Researcher: How can a small protein hold on to a site that combines an exposed strand edge, hydrophobic patches and charged side chains? The target is an archaeal ArsR family transcriptional regulator, and the design is a 63-residue minibinder.

Target sequence: MIKIVDESYAWDVLHHLSDPYSVRILRATLHRPLDAITLSNTLGIPIAVCYRRLRELERLGLIEAVGRKLTQKGKWITLYKARIKNATVVMKEGKLYLRISFRWGQEEELEVE

Starting binder: VSSKTVSVKLDIDSEDEEDIEFRIIRLVFRKLRRARRRGGTKEEWQEVLSALARAAEALKESQ

This is the structural model for those sequences.
Amino acid sequence: MIKIVDESYAWDVLHHLSDPYSVRILRATLHRPLDAITLSNTLGIPIAVCYRRLRELERLGLIEAVGRKLTQKGKWITLYKARIKNATVVMKEGKLYLRISFRWGQEEELEVE
Amino acid sequence: VSSKTVSVKLDIDSEDEEDIEFRIIRLVFRKLRRARRRGGTKEEWQEVLSALARAAEALKESQ
């Protein structure tokens, strides 16, 4: 499946792949779903930043909500799991591409230029 | 020089936060963002990409 390439989308994906907080969240959630509070505590990311990164990563399709859990305070919170297992920045013939490999094996290639 | 393909793979299935691939991607994005803010011709953009490809290849080989 080939996504419609939007220059803003590919750029935003590359931006988050260069962001330490975003990459840490993706890495922490690839093999098990985690909530924002657990991510914040485990990764040392301020909670407000963690929520903003999760919102953006979800918008870009790099992470997904896969469930909920009940906190000790009786509040439901969302569990997130990374959708991608790797991303490759490809530079060839003066052009820049981003190849994304998803957990389930699908690949997409985006022109960032 | 600019005809070669250089690729940098960021592995999400990794516990290494200091991996060379991530550092290269951060360098590439920082330089591209700076070039984008300056504006310029398509040719100037392509020259920036070619230089970044050479730098990325050199950094990978230094590992």

Modeller: It has to satisfy backbone hydrogen bonds while covering nonpolar surface. The binder's strand pairs with target A87, V89 and M91, and the following loop lies against target R27, L30 and H31. Its first helix runs from target P20 to W11, and its second meets the turn around target G94. All structures and binding effects here are computed predictions, not experimental findings.

Researcher: How would you classify the mutant with E to Y at position 17 and F to L at position 22?

Modeller: Strongly affinity-reducing, by prediction. Binder Y17 gives up a salt bridge to target R24, instead touching V23 and hydrogen bonding to the backbone of L17. Binder L22 keeps target S18 and P20 but loses D19 and V23. Either the lost charge pair or the lost ring could be responsible.

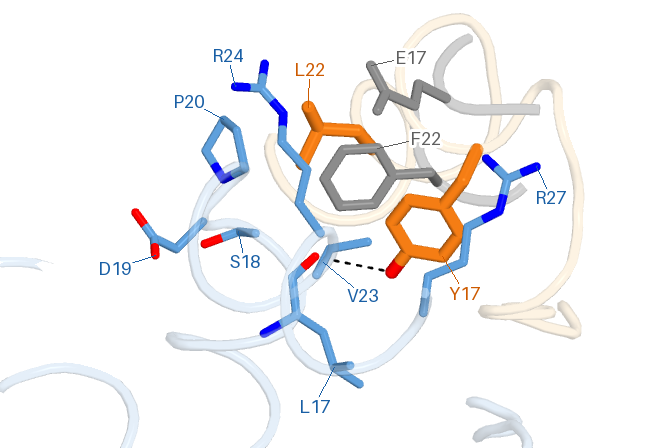
E to Y at position 17 and F to L at position 22 near target P20, V23 and R24, with old side chains gray, new ones orange and target residues blue. These views use one predicted model apiece and draw its polar contacts as dashes; a bond that most other predictions lack is treated as absent in the text.

Researcher: Any binding benefit from K to D at position 9 with F to Y at position 29?

Modeller: Yes, a predicted benefit, and this becomes the parent sequence. Binder D9 trades contact with target N86 for a hydrogen bond to T88. Binder Y29 keeps the ring's contacts with target W11, L14, H15 and S18 and adds a hydrogen bond to H15. Both look useful, but neither can be credited separately.

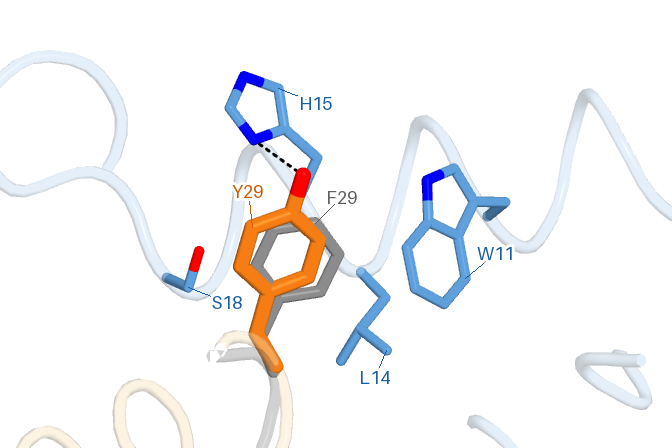
F to Y at position 29, beside target W11, L14, H15 and S18.

Researcher: How is the thermodynamic favourability of binding affected by D to P at position 13?

Modeller: It goes down sharply in the model. Binder D13 rests against target L30 and hydrogen bonds to H31, whereas proline makes no lasting contact. The strand also slips two residues, so binder K4 replaces V6 opposite target M91. The aspartate may help hold the strand in register.

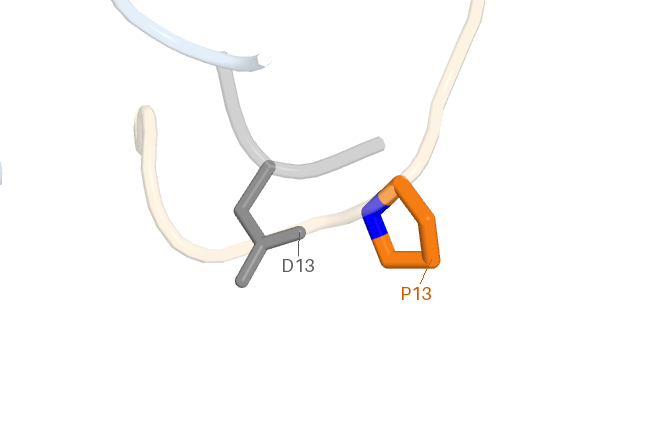
D to P at position 13, with the old binder overlaid on the new pose and no target residue near enough to draw.

Researcher: What's the binding verdict on L to M at position 32?

Modeller: Indifferent: no real predicted change, so we keep leucine. Methionine retains target W11 and reaches L14 and L96, but neighbouring binder residues lose contacts with target S18, P20 and M91, perhaps cancelling the gain.

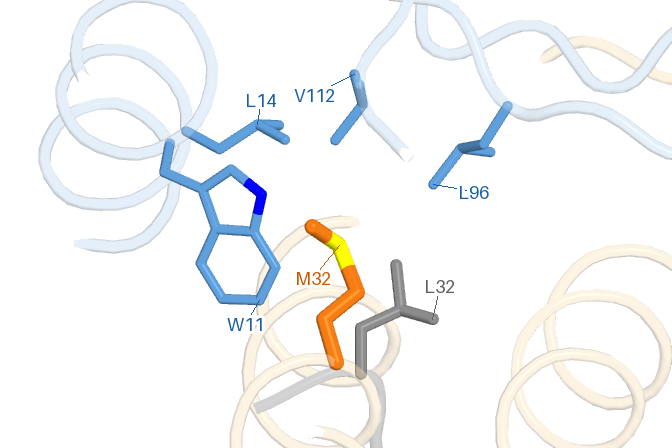
L to M at position 32, near target W11, L14 and L96.

Researcher: Would I to M at position 12 be a gain or a loss?

Modeller: Neither, by prediction. Methionine loses target L30 but still meets L26, R27 and I84 and keeps the backbone bond to K85. This patch seems to accept either hydrophobic shape. The parent sequence stands.

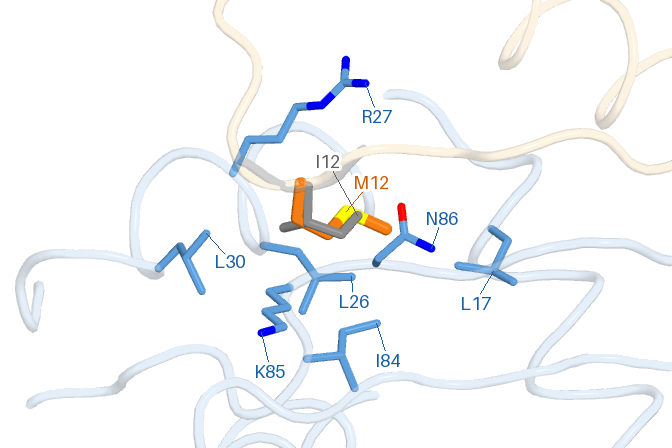
I to M at position 12, among target L26, R27, L30, I84 and K85.

Researcher: How do you classify L to I at position 49 with A to G at position 56?

Modeller: Neutral in the model, so the pair is not kept. Binder I49 holds target G94, K95 and L96 and adds M91, while binder G56 loses alanine's faint contact with M91. Both mutations could be silent, or they could offset each other.

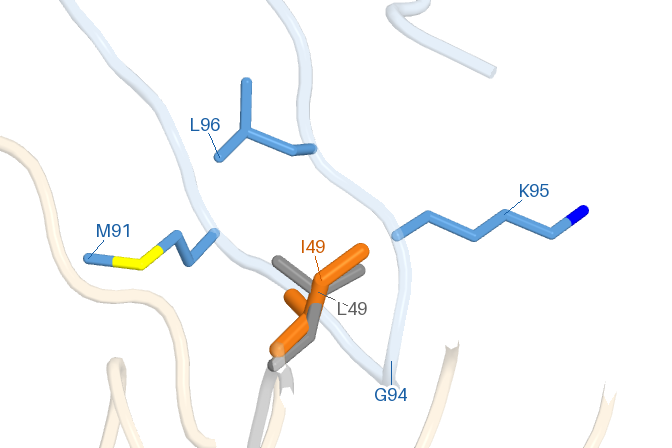
L to I at position 49, against target M91, G94, K95 and L96.

Researcher: Any benefit from Q to M at position 46?

Modeller: No benefit and no harm are predicted, and glutamine stays. Both side chains lie against target G94, so the extra hydrophobicity apparently finds nothing more to cover.

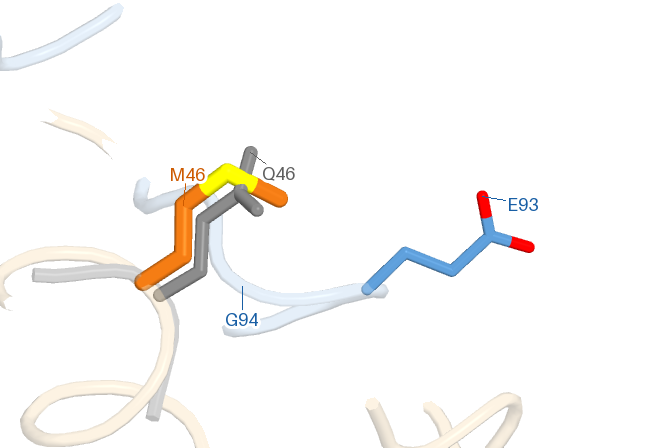
Q to M at position 46, near target E93 and G94.

Researcher: What happens to favourability with L to V at position 10 and S to E at position 50?

Modeller: It is predicted to go down. Binder V10 keeps its backbone bond to target A87 but no longer reaches L17, and the binder loop changes its bonds to target R27. Position 50 only grazes target G94 either way. I suspect the shorter valine, though it is not isolated.

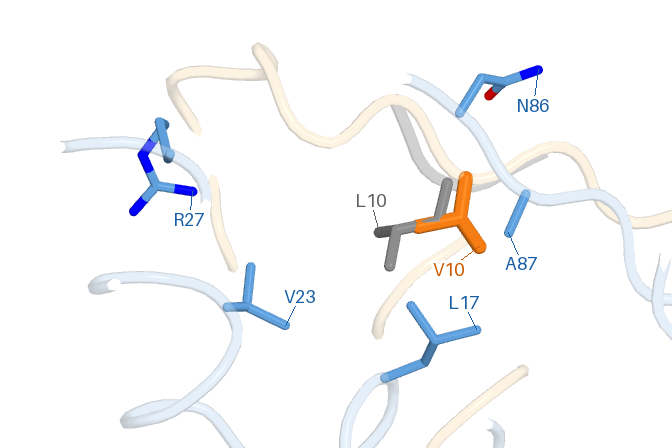
L to V at position 10, near target L17, V23 and A87.

Researcher: What's the verdict on K to M at position 4?

Modeller: No real change in predicted binding, so lysine stays. Lysine only brushes target M91 and K92, and methionine adds an equally faint contact with E93. This position seems peripheral.

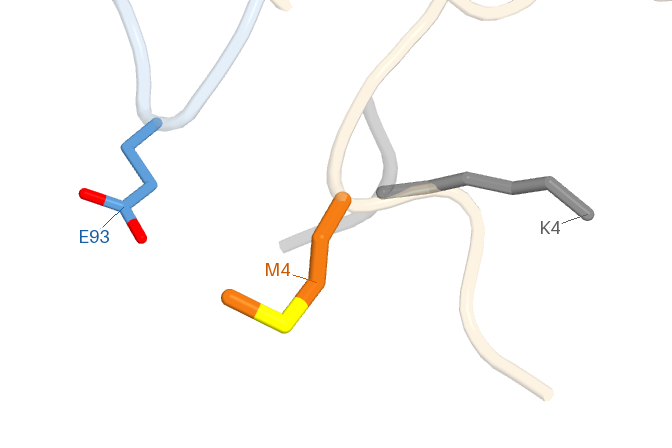
K to M at position 4, near target E93.

Researcher: Is V to I at position 8 a gain or a loss?

Modeller: Neither one, in the model. Both residues bond to target V89 through the backbone, and the extra carbon finds no new partner. The parent sequence is unchanged.

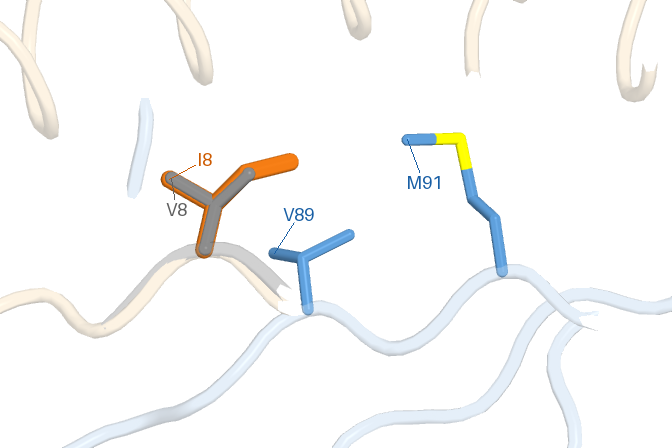
V to I at position 8, beside target V89 and M91.

Researcher: Classify the mutant with V to Q at position 6 and F to I at position 22.

Modeller: Predicted to be strongly affinity-reducing. Binder Q6 keeps the backbone bond to target M91 but loses valine's packing against it. Binder I22 loses target S18 and D19, and the salt bridge from binder E17 to target R24 disappears. Both mutants lacking F22 fare badly, suggesting its broad ring matters, but each carries another mutation and also loses that bridge.

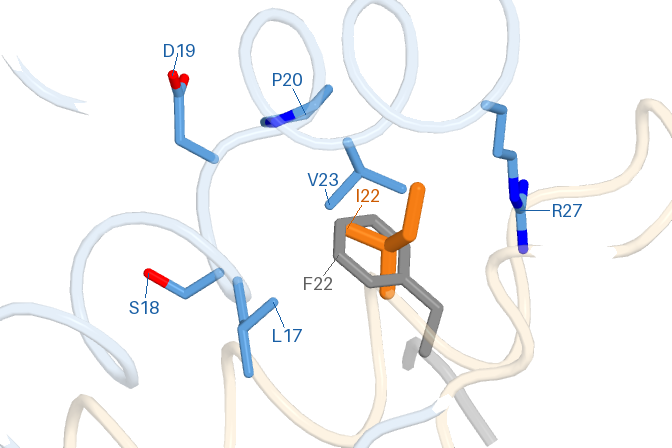
F to I at position 22, near target S18, D19, P20 and V23.

Researcher: Any benefit from R to Y at position 36 with L to R at position 49?

Modeller: None. The pair is a large predicted liability. Binder Y36 lies against target W11, as arginine does. Binder R49 touches target M91 but abandons G94, K95 and L96. A long, charged side chain probably suits that largely hydrophobic spot poorly, though both mutations may contribute.

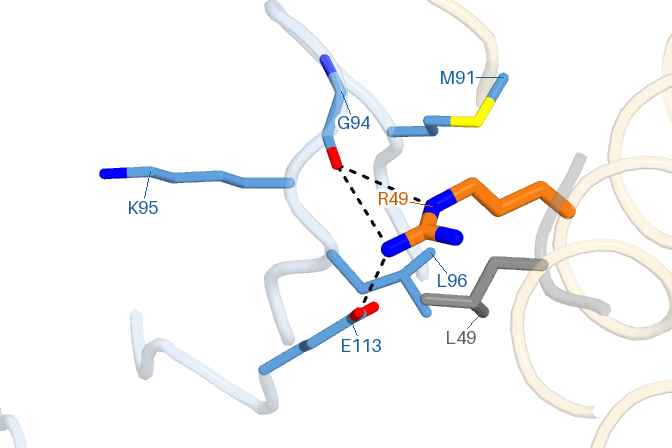
L to R at position 49, near target M91, G94, K95 and L96.

Researcher: How does D to Y at position 9 affect favourability?

Modeller: It is essentially unaffected in the prediction, and aspartate stays. Tyrosine swaps the hydrogen bond to target T88 for packing and a hydrogen bond with N86, while a few contacts elsewhere lapse. A negative charge seems unnecessary here.

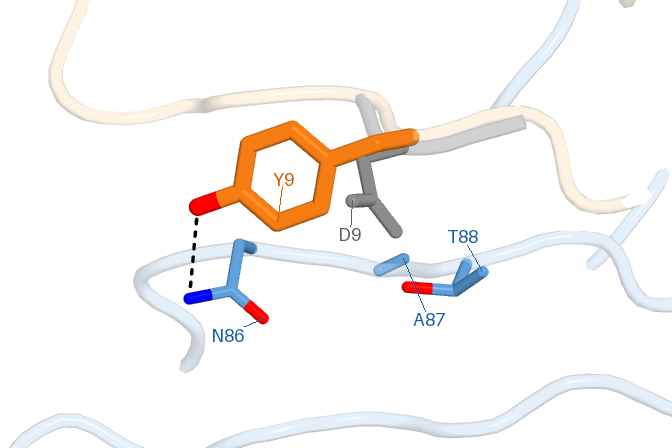
D to Y at position 9, beside target N86, A87 and T88.

Researcher: And the verdict on V to L at position 8 with D to P at position 13?

Modeller: Unfavorable: much weaker predicted binding. The pose shifts and the strand slips, with binder L8 touching target V23 and pairing with A87 instead of V89. Binder P13 again loses target L30 and H31. Proline alone causes similar trouble, so leucine need not be to blame.

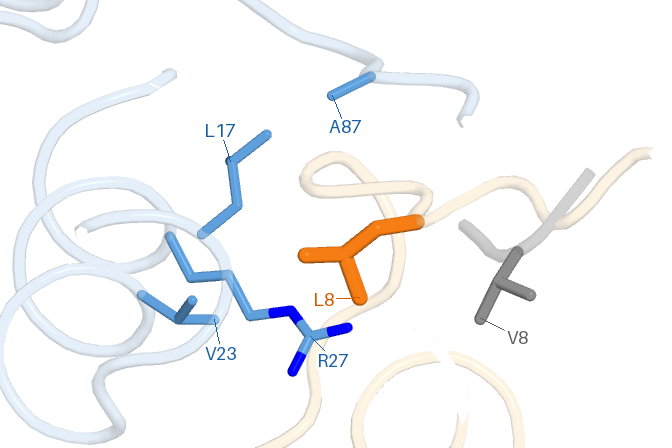
V to L at position 8, with the old binder overlaid on the new pose, near target L17, V23 and A87.

Researcher: Would D to Y at position 13 be a gain or a loss?

Modeller: A large predicted loss. Tyrosine leaves target L30 and H31 for L26, R27, K85 and N86, and hydrogen bonds to the backbone of I84. The pose moves and the strand slips the other way, pairing binder V8 with target M91. Both replacements disturb the register, which points to losing aspartate rather than just to proline's rigidity.

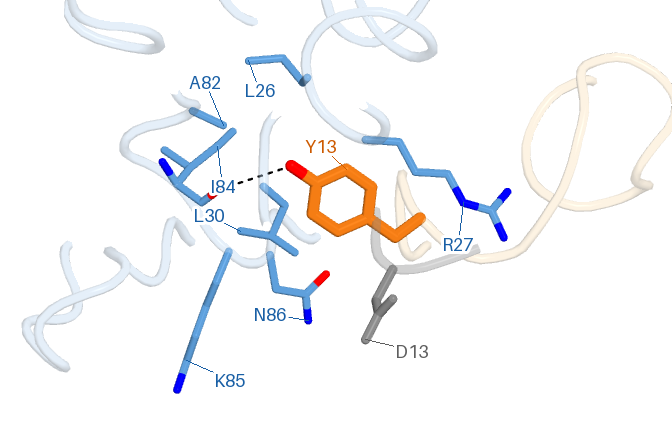
D to Y at position 13, with the old binder overlaid on the new pose, near target L26, R27, I84 and K85.

Researcher: How do you classify R to Y at position 36 alone?

Modeller: Affinity-reducing, by prediction. Both side chains meet target W11, so the contacts don't explain it. The drop is smaller than in the mutant that also has R49, suggesting that arginine at 49 does harm of its own.

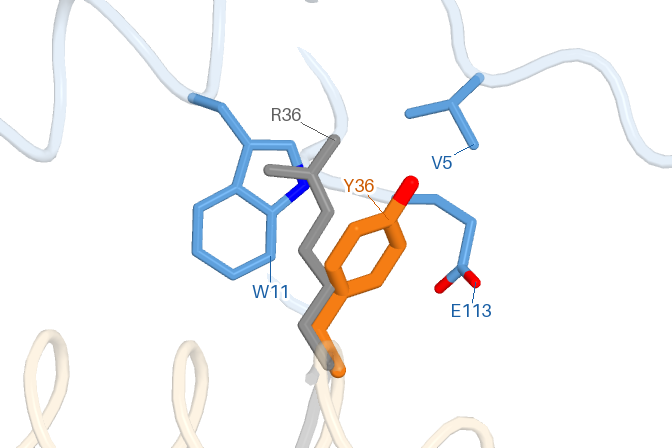
R to Y at position 36, near target V5, W11 and E113.

Researcher: Any benefit from L to I at position 49 alone?

Modeller: Yes, a predicted benefit, and it becomes the parent sequence. Isoleucine keeps target G94, K95 and L96 and adds M91, so its branching probably fits this spot better. That suggests glycine at binder position 56 masks the gain in the double mutant, perhaps by loosening the helix or losing its touch on M91.

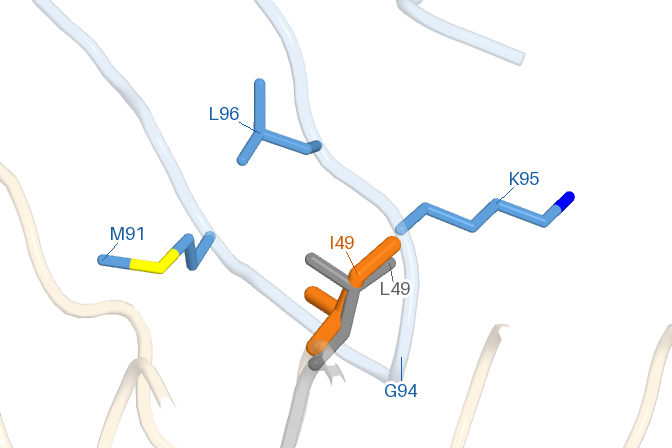
L to I at position 49 alone, against target M91, G94, K95 and L96.

Researcher: Which design comes out best overall?

Modeller: The one with K to D at position 9, F to Y at position 29 and L to I at position 49. It is predicted to bind better than the start, with a confidently modelled interface.

Final binder: VSSKTVSVDLDIDSEDEEDIEFRIIRLVYRKLRRARRRGGTKEEWQEVISALARAAEALKESQ

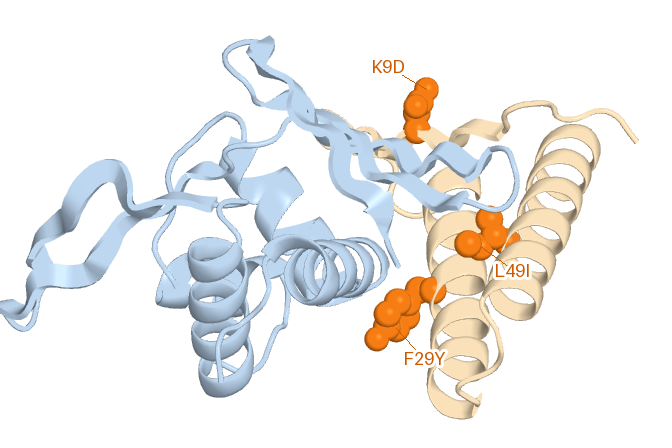
The final complex, with the target pale blue, the binder pale orange and the side chains that differ from the start as orange spheres.

Researcher: So what does this target want from a binder?

Modeller: The predictions favor a strand paired in register with target A87, V89 and M91, followed by a hydrophobic residue at binder position 12 and aspartate at 13, facing target H31. They favor isoleucine at binder 49, against target M91 and L96, and arginine over tyrosine at 36, beside target W11.

On evidence from paired mutations, they also favor binder L10 reaching target L17, F22 covering target S18 to V23, and Y29 bonding to target H15. Binder positions 4, 8, 9, 32 and 46 tolerate the single mutations tried. The predictions argue against proline or tyrosine at 13 and, less certainly, against smaller side chains at 10 and 22, arginine at 49 and glycine at 56.